Student: The target is the S4 domain-containing protein from Neomegalonema: MKRDGRGGAKSAPPEALAESSEESGGARRLDKWLFAARWFRTRAAAAEAVASGAVRRNGIRCVKPGQTLNPGDVLTIRRARDVALIRVLAFADRRGGAEQAQGLYQEIGSDHAEPDLASKDARA
The starting antibody, with each chain numbered sequentially: VH: QVQLQQSRAELARPGASVKMSCKASGYTLSDNEDQWVKQRPGQALEWIGYILSADGASKNNQKFKDKATLTADKSSSTAYMQLSSLTSDDSAVYYCARLEFFPVYWGQGTTLTVSS VL: DIVLTQSPAILSVTPGDSVSLSCRASQSVFKALHWYQQRSHESPRLLITYASTRASGIPSRFSGNGSGTDFTLNINSVETEDFGMYFCQQDFDDPDTFGGGTKLEIK

Predicted starting complex, target first:
């Protein structure tokens, strides 16, 4: 058996990929993700927050609502009543319930070791 | 790893303009945020604003809206700040700081003296 | 603008002492509070981010706590290299602001 994760062809991938299409790139947009993960009540509010500089991606302000996210990206999200530091875990095509939304990210707490931040040591 | 070299001390007359630079060397990433900070002797640091390398977007502290203009040259990995209509209140040390993903790198500072 | 008030203004200690520095915000900044060290004639250096997370390379003798309006930087067993100025900074709301600083000096 030939194991290639994915492959589009696939034959299979397994990754048949019937749907591993690049169209899901829209689901990886920062504004869509923020909405799907329930950080903002509407997608428009998420986009506005991004454009105003309220969101940082990997420590750097990101003002493009369509910025593509990757798993492992760390976001800082400023809202009127809190500031959250989270790691992106997954994406959803649609905004689901609260439990599904909580599965899209991991909150980074005080016990958190300088973790698997991809770029590593980001704060000097 | 990344080192920031700021331009040398400046002496200027009231009403003039100066342009300072902040050049990054060493291994640098394409996505970064450059910030500028003012420090007068014995006083707190004041945030001037930022500029993003990814798309050139910038924002100034309202206090510096008409005072400071932030630009960047991505090909030379250099950020610039122009200060205009100088007064003695502009005499200070100015720092640049570069945020790449999570590290924050600081330049050594550029001293501006505005003699009246 | 959010005002950050640091106290005490000057803290004189002997190496080996443990100290706490205070920063109070004029309104809640939640956890968006960061601590910097600035030694004489040097640029600032980030010590603690988001109230309690040590920056990379910062010795464990530095720790931070607090949220909302009241924050503390702790330095356990001060070393000779620790003398200098300490500033807090908030980036919860624009513009970013800095506290007036606490000078840590040798007794």
């Amino acid at each position: 058996m030939k194991r290639d994760g994915r492959g589009g062809a696939k034959s299979a991938p397994p990754e048949a990929l019937a749907e591993s299409s690049e169209e899901s790139g829209g689901a990886r947009r920062l504004d869509k993700w923020l909405f799907a993960a329930r950080w903002f009540r509407t997608r428009a509010a998420a986009a506005e927050a991004v454009a105003s500089g309220a969101v940082r991606r990997n420590g750097i302000r990101c003002v493009k609502p369509g910025q593509t996210l990757n798993p492992g990206d760390v976001l800082t999200i400023r809202r009127a009543r809190d500031v959250a530091l989270i790691r992106v875990l997954a994406f959803a095509d649609r905004r689901g319930g609260a439990e599904q939304a909580q599965g899209l990210y991991q909150e980074i707490g005080s016990d958190h070791a300088e973790p698997d931040l991809a770029s590593k040591d980001a704060r000097a | 790893q990344v080192q920031l070299q700021q331009s040398r001390a400046e002496l200027a007359r009231p009403g003039a303009s100066v342009k300072m630079s902040c050049k990054a060397s060493g291994y640098t990433l394409s996505d970064n945020e450059d910030q500028w900070v003012k420090q007068r002797p014995g006083q707190a640091l004041e945030w001037i604003g930022y500029i993003l390398s990814a798309d050139g977007a910038s924002k100034n502290n309202q206090k510096f809206k008409d005072k400071a203009t932030l630009t960047a040259d991505k090909s030379s990995s250099t950020a610039y700040m122009q200060l205009s209509s100088l007064t003695s209140d502009d005499s200070a040390v100015y720092y640049c700081a570069r945020l790449e993903f999570f590290p924050v790198y600081w330049g050594q500072g550029t001293t501006l003296t505005v003699s009246s | 603008d959010i005002v950050l008030t640091q106290s005490p203004a000057i803290l004189s200690v002997t190496p080996g002492d443990s100290v706490s520095l205070s920063c109070r915000a004029s309104q809640s900044v939640f956890k968006a509070l960061h601590w910097y060290q600035q030694r004489s004639h040097e640029s600032p250096r980030l010590l603690i981010t988001y109230a309690s997370t040590r920056a990379s390379g910062i010795p464990s003798r530095f720790s931070g706590n607090g949220s909302g309006t009241d924050f503390t930087l702790n330095i356990n067993s001060v070393e000779t290299e620790d003398f200098g100025m300490y500033f807090c900074q908030q980036d919860f709301d624009d513009p970013d602001t800095f506290g007036g600083g606490t000078k840590l000096e040798i007794k």
Every structure here is computed, and every verdict on binding is a prediction drawn from the modelled interface, not a measurement. The first mutant carries two LC substitutions, F to Y at position 30 in CDR-L1 and D to V at position 96 in CDR-L3. How does it compare with the starting design?

Tutor: It scores about level, so the starting design stays the reference. LC F30 packs on target R81 and D82; Y30 keeps that packing, and its side chain adds an H-bond to the backbone of R81. LC D96 forms a salt bridge with target R61, whereas V96 has only a slight contact there. The gain at 30 may offset the lost charge pair at 96, but the pair can't be separated and the pose shifts.

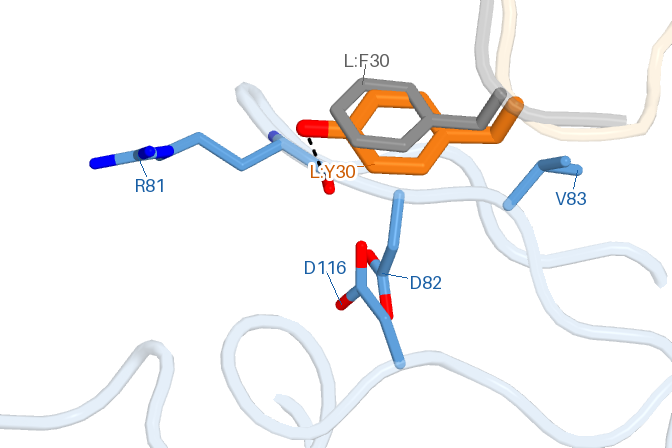
LC F to Y at position 30, old side chain gray and new one orange, with target R81, D82, V83 and D116 in blue and the old binder laid onto the new pose. These views use one predicted model apiece and draw its polar contacts as dashes; the text counts only contacts that most of the models share.

Student: What about LC Y to L at position 50, in CDR-L2, on its own?

Tutor: The calculation neither favors nor disfavors it, and the reference is unchanged. LC Y50 packs on target T76 and V83, while L50 packs on L85 instead. HC E33 also gains a salt bridge with target R56. Leucine is smaller but still greasy, which probably lets it find a nonpolar neighbor in this patch.

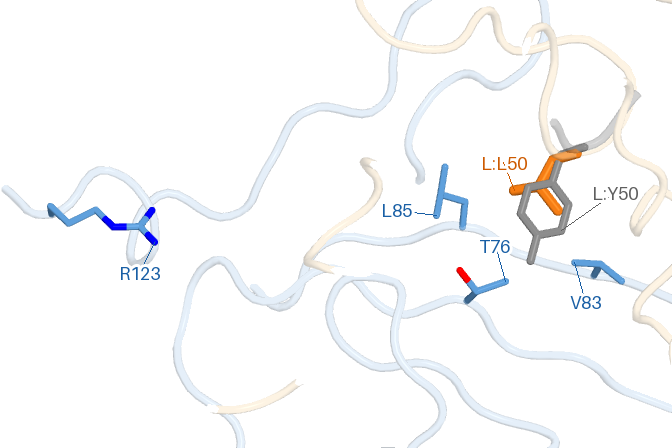
LC Y to L at position 50, with target T76, V83, L85 and R123.

Student: Next is a single substitution in CDR-L3, LC D to E at position 96. Does one extra carbon matter?

Tutor: It does in silico: this mutant outperforms the reference and replaces it, so E96 is carried forward. LC D96 pairs with target R61 alone, while E96 forms salt bridges with both R56 and R61. The likely reason is reach, since glutamate keeps the negative charge on a longer side chain. LC D91 also gains packing on R56, while HC F102 loses its packing on L117.

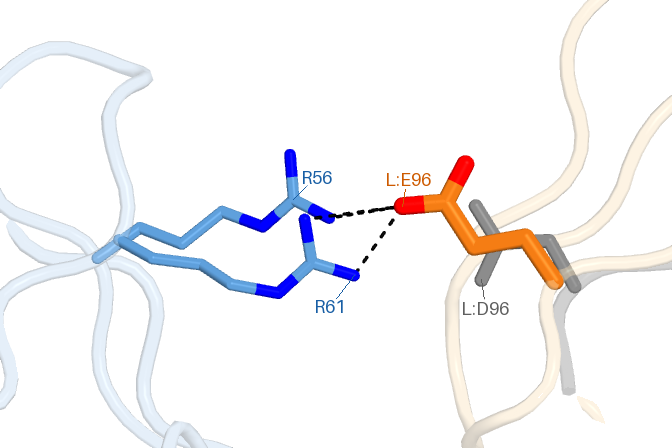
LC D to E at position 96, with target R56 and R61.

Student: Now two aromatics become isoleucine: HC F to I at position 102 in CDR-H3 and LC F to I at position 30.

Tutor: That mutant scores below the reference, which stays as it is. HC F102 packs on target V74, and I102 has no lasting contact. LC I30 still packs on R81, D82 and V83, as F30 does. LC D91 loses its packing on R56, although HC F101 gains L85. Losing aromatic surface may contribute, but the pose shifts and the two changes come together.

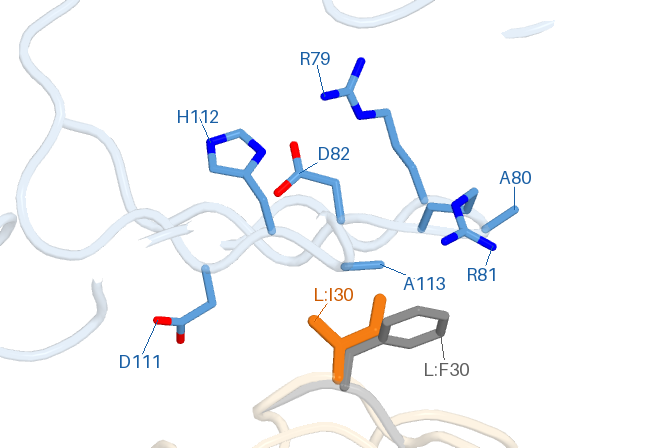
LC F to I at position 30, with target R79, A80, R81, D82, D111, H112 and A113, and the old binder laid onto the new pose.

Student: A triple mutant follows: HC Y to D at position 50 in CDR-H2, HC Y to L at position 105 in CDR-H3, and LC D to Y at position 93 in CDR-L3.

Tutor: It is strongly disfavored by the calculation, so none of the three is kept. In the reference, HC Y50 packs on target R61, LC D93 forms a salt bridge with R78, and HC Y105 has no steady contact. The model finds no reliable placement for the mutant, so its new contacts can't be read. Removing the negative charge at LC 93 plausibly hurts beside an arginine, but the blame can't be divided.

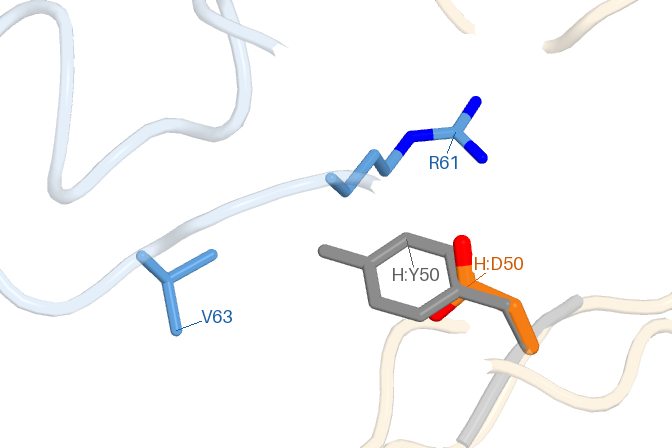
HC Y to D at position 50, with target R61 and V63, the mutant laid onto the earlier design's pose.

Student: How do two glycines fare, HC D to G at position 55 and LC S to G at position 56, both in CDR-2 loops?

Tutor: The mutant matches the reference in silico without displacing it. HC D55 only grazes target V63, and LC S56 has no steady contact; neither glycine makes one. The pose shifts and HC F102 gains packing on L117. With so little contact at either position, a small effect is unsurprising.

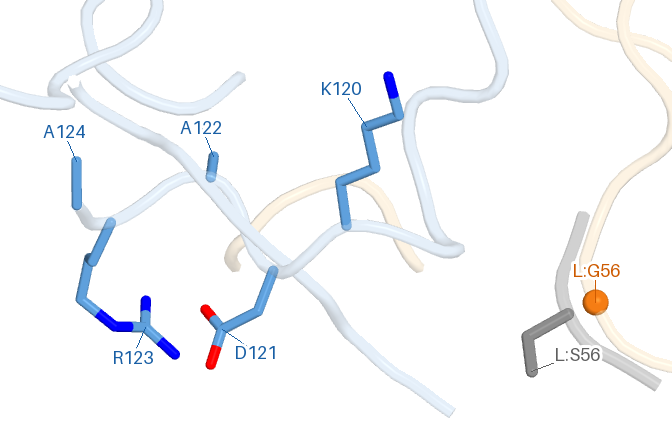
LC S to G at position 56, with target K120, D121, A122, R123 and A124.

Student: The next mutant has HC L to M at position 99 in CDR-H3, LC F to L at position 30 and LC Y to V at position 50.

Tutor: It underperforms in silico, and the reference holds. HC M99 touches the target as lightly as L99 does, and LC L30 keeps the packing on R81, D82 and V83. LC Y50 packs on T76 and H-bonds to it; V50 has only slight contacts with V83 and L85. Valine's small, nonpolar side chain can't replace that H-bond, a plausible part of the loss. The shifted pose also loses packing by HC L52 on R61, LC D91 on R56 and LC F92 on V83, despite a new salt bridge from HC E33 to R56.

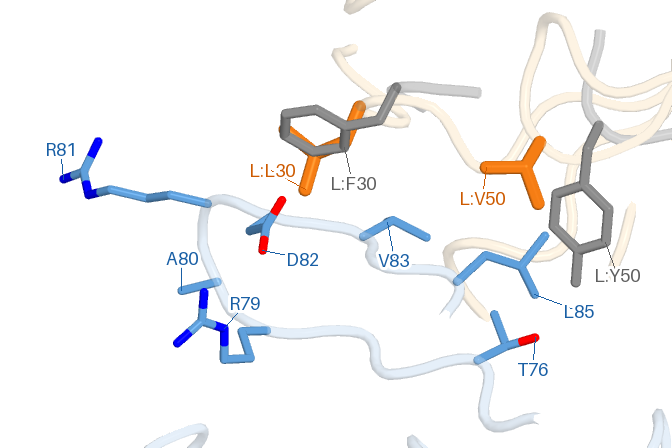
LC F to L at position 30 and Y to V at position 50, with target T76, R79, A80, R81, D82, V83 and L85.

Student: Then HC F to H at position 101 in CDR-H3, joined by LC K to V at position 31 in CDR-L1?

Tutor: The calculation favors this pair, and both substitutions enter the new reference. HC F101 packs on target N58 and S119; H101 keeps N58, adds a backbone-to-backbone H-bond with it, and gives up S119. LC K31 has no steady contact, while V31 packs on V83 and S110. Swapping a charged side chain for a nonpolar one probably suits V83, though the two contributions can't be separated.

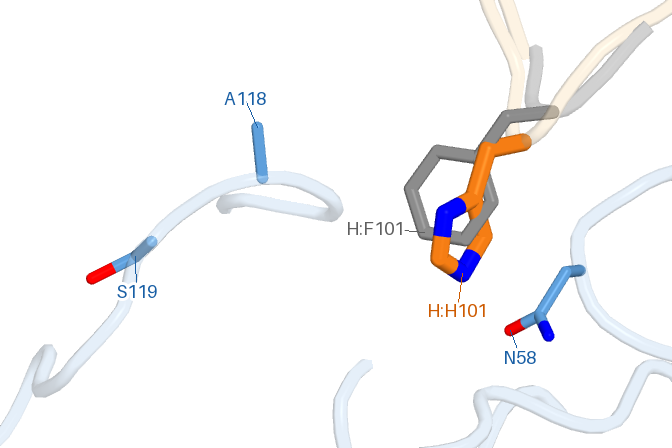
HC F to H at position 101, with target N58, A118 and S119.

Student: What happens with HC N to D at position 32 in CDR-H1, HC L to F at position 99 and LC F to Q at position 30?

Tutor: This mutant falls far below the reference, so it is dropped. HC N32 and L99 make only slight contacts, with target I60 and with R56, G59 and I60 respectively. LC F30 packs on R81, D82 and V83. Polar glutamine is a poor substitute for that aromatic packing, which may matter, but the mutant's placement is too uncertain to show what each change does.

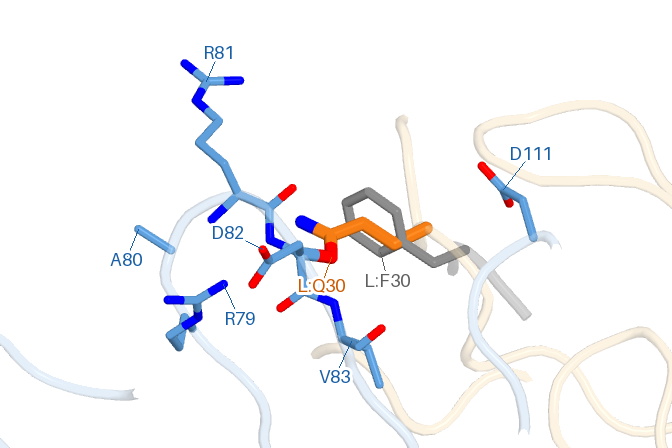
LC F to Q at position 30, with target R79, A80, R81, D82, V83 and D111.

Student: And HC A to V at position 57 in CDR-H2 with LC D to G at position 94 in CDR-L3?

Tutor: The two designs score about the same, and the reference remains. HC A57 lightly touches target V63, and the larger V57 packs on it. LC D94 forms a salt bridge with R61 that G94 cannot make. Also gone are the HC D31 salt bridge with R57 and the LC D91 packing on R56. Better nonpolar contact may compensate for some lost charge pairing.

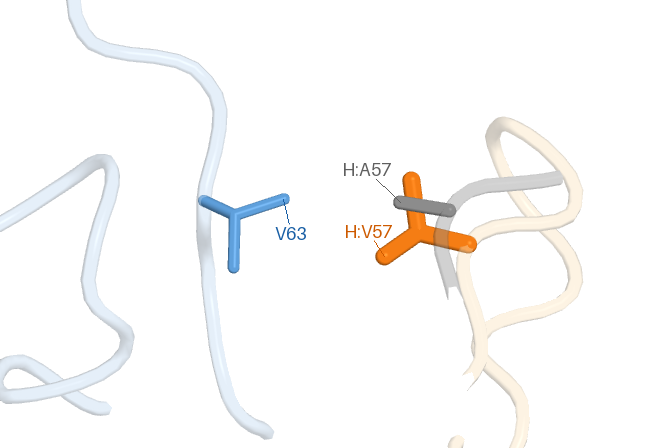
HC A to V at position 57, with target V63.

Student: Here is a lone substitution in CDR-H1: HC E to V at position 33.

Tutor: The mutant scores far below the reference, and because it stands alone, the drop belongs to this change. HC E33 packs on target R61, forms a salt bridge with it, and H-bonds through its side chain to R61's backbone. V33 packs on I60 instead, in a different pose. Valine has neither charge nor H-bonding groups, so it can't replace what glutamate offers an arginine.

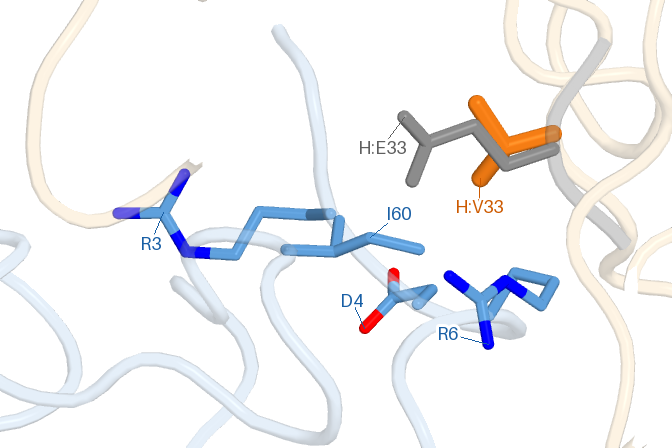
HC E to V at position 33, with target R3, D4, R6 and I60, and the old binder laid onto the new pose.

Student: Does a larger nonpolar residue do better there? This mutant has HC E to L at position 33 and HC L to K at position 52 in CDR-H2.

Tutor: No, it is heavily disfavored by the calculation, and the reference stands. L33 again removes the acid that pairs with target R61. HC L52 packs on R61 and V63, and K52 brings a positive charge close to that arginine, which is likely unwelcome. No dependable pose emerges, so the shares stay unknown.

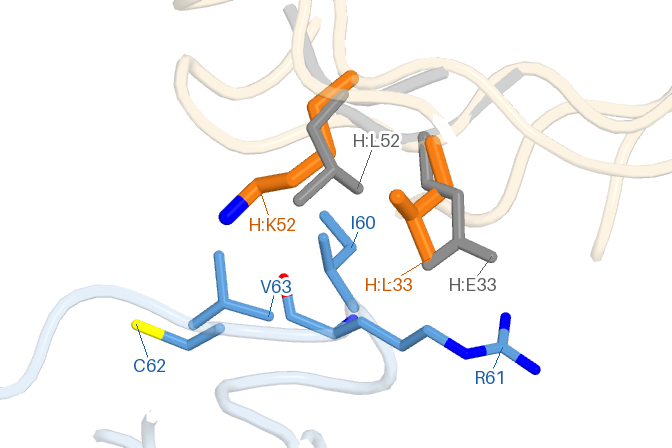
HC E to L at position 33 and L to K at position 52, with target I60, R61, C62 and V63, the mutant laid onto the earlier design's pose.

Student: Consider HC D to S at position 31 in CDR-H1 with LC F to L at position 92 in CDR-L3.

Tutor: This one scores below the reference and is not kept. HC D31 has a salt bridge with target R57; S31 is uncharged and only brushes R57 and I60. LC F92 packs on R78 and V83 and H-bonds to R78 through its backbone, while L92 keeps only the R78 packing. The shifted pose also loses the HC H101 H-bond with N58 and the LC V31 packing on V83. Lost charge and lost aromatic surface both fit the decline.

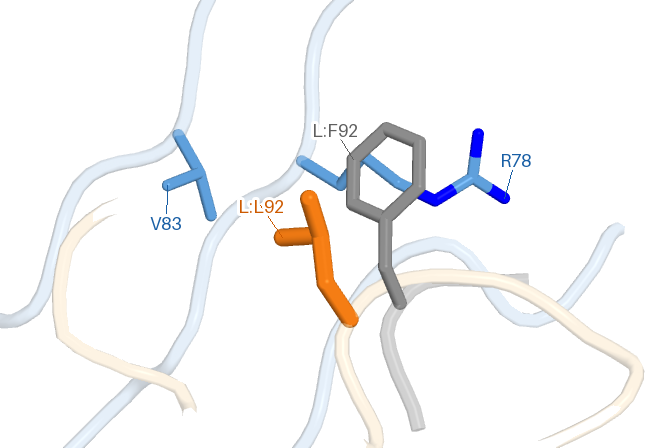
LC F to L at position 92, with target R78 and V83.

Student: Next, HC D to A at position 31 and HC E to S at position 33 together?

Tutor: The mutant underperforms by a wide margin in silico. In the reference, D31 pairs with target R57 and E33 with R61; alanine and serine carry no charge to do either. That fits the fall, although the model can't place this mutant with confidence.

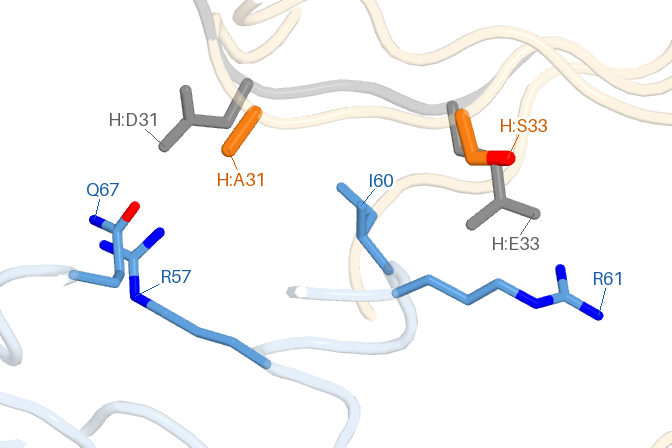
HC D to A at position 31 and E to S at position 33, with target R57, I60, R61 and Q67, the mutant laid onto the earlier design's pose.

Student: Now two neighbors in CDR-L3: LC D to N at position 91 and LC F to Y at position 92.

Tutor: The pair outperforms the reference in silico, and both substitutions are carried forward. LC N91 loses D91's salt bridge with target R56 but still packs on it. Y92 keeps the packing on R78 and V83 and the backbone H-bond to R78, and its side chain adds an H-bond to the backbone of R79. Tyrosine's added hydroxyl on an aromatic ring probably helps, though the pose shifts and LC Y50 loses its H-bond to T76.

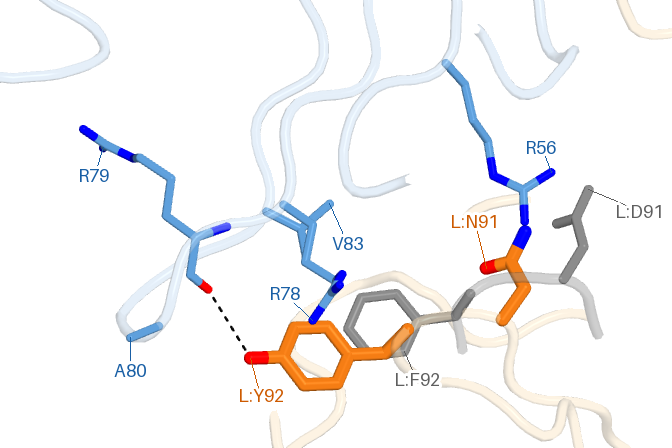
LC D to N at position 91 and F to Y at position 92, with target R56, R78, R79, A80 and V83.

Student: A CDR-H3 triple comes next: HC L to P at position 99, F to N at position 102 and P to K at position 103.

Tutor: It scores above the reference, so all three stay. Yet HC F102 packs on target N58, G59 and V74, and N102 has no steady contact. P99 touches G59 and I60 only lightly, and K103, like P103, holds nothing steadily. In the shifted pose HC H101 gains packing on V74, and LC N91 gains a backbone H-bond to R56. Those gains may help, but the contacts don't fully explain the result.

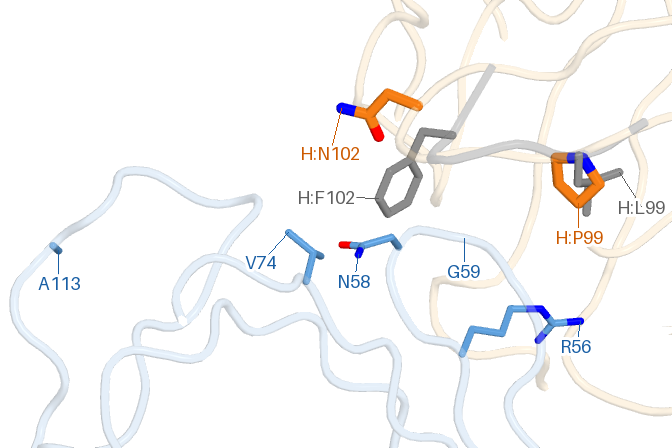
HC L to P at position 99 and F to N at position 102, with target R56, N58, G59, V74 and A113.

Student: And LC Y to W at position 50?

Tutor: It comes out even with the reference, which is retained. LC Y50 packs on target T76 and L85; W50 packs on those plus R56 and V83. The larger aromatic surface touches more, but LC N91 loses its backbone H-bond to R56, a possible offset.

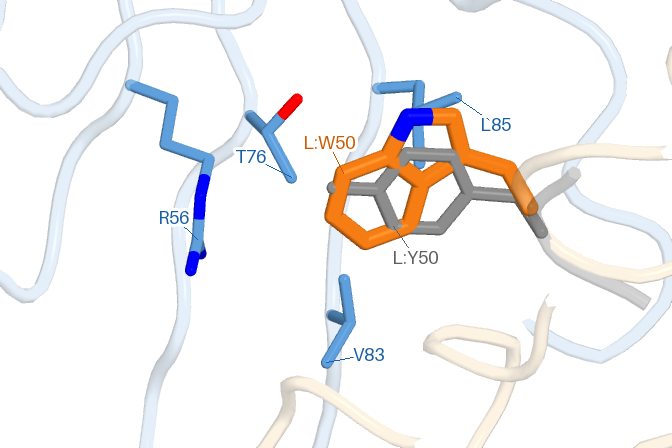
LC Y to W at position 50, with target R56, T76, V83 and L85.

Student: So which design stands best overall?

Tutor: The reference that holds against that last mutant, which scores far above the starting design in silico. It combines HC P99, H101, N102 and K103 with LC V31, N91, Y92 and E96: VH: QVQLQQSRAELARPGASVKMSCKASGYTLSDNEDQWVKQRPGQALEWIGYILSADGASKNNQKFKDKATLTADKSSSTAYMQLSSLTSDDSAVYYCARPEHNKVYWGQGTTLTVSS VL: DIVLTQSPAILSVTPGDSVSLSCRASQSVFVALHWYQQRSHESPRLLITYASTRASGIPSRFSGNGSGTDFTLNINSVETEDFGMYFCQQNYDDPETFGGGTKLEIK

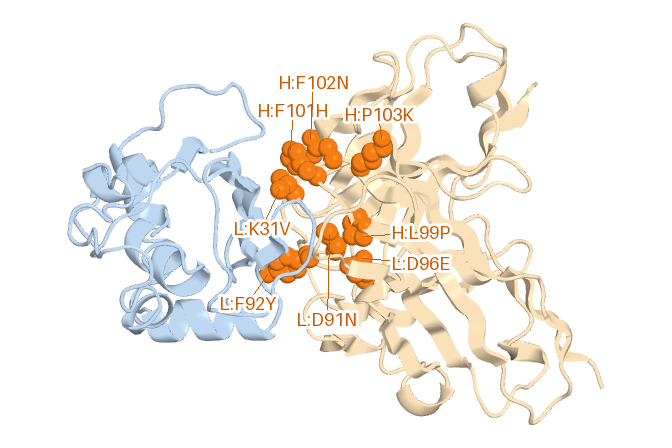
The whole final complex, target pale blue and binder pale orange, with the side chains that differ from the start as orange spheres.

Student: What do the predictions say this target wants from a binder?

Tutor: Above all, acids facing its arginines. HC 33 is the clearest case: keep glutamate for target R61, since valine alone costs a great deal and both mutants with leucine or serine there also fall far. At LC 96, glutamate beats aspartate by reaching R56 and R61.

Other acids are less certain. LC D93 pairs with R78 and is worth keeping, though its only test is mixed with other changes. HC D31 is lost only in mutants that score lower, always with a partner change. LC D94 can become glycine without a net loss when HC V57 is present, and LC D91 can become asparagine alongside Y92.

Around V83, the predictions favor nonpolar or aromatic side chains: valine at LC 31, tyrosine at LC 92, and an aromatic at LC 30, where tyrosine holds level and glutamine appears in a mutant that fares far worse. LC 50 tolerates tyrosine, leucine or tryptophan; valine there is doubtful. In CDR-H3, histidine at HC 101 suits N58, while F102 is dispensable alongside P99 and K103.

Avoid removing the acid at HC 33, and be wary of placing a positive charge at HC 52, beside R61.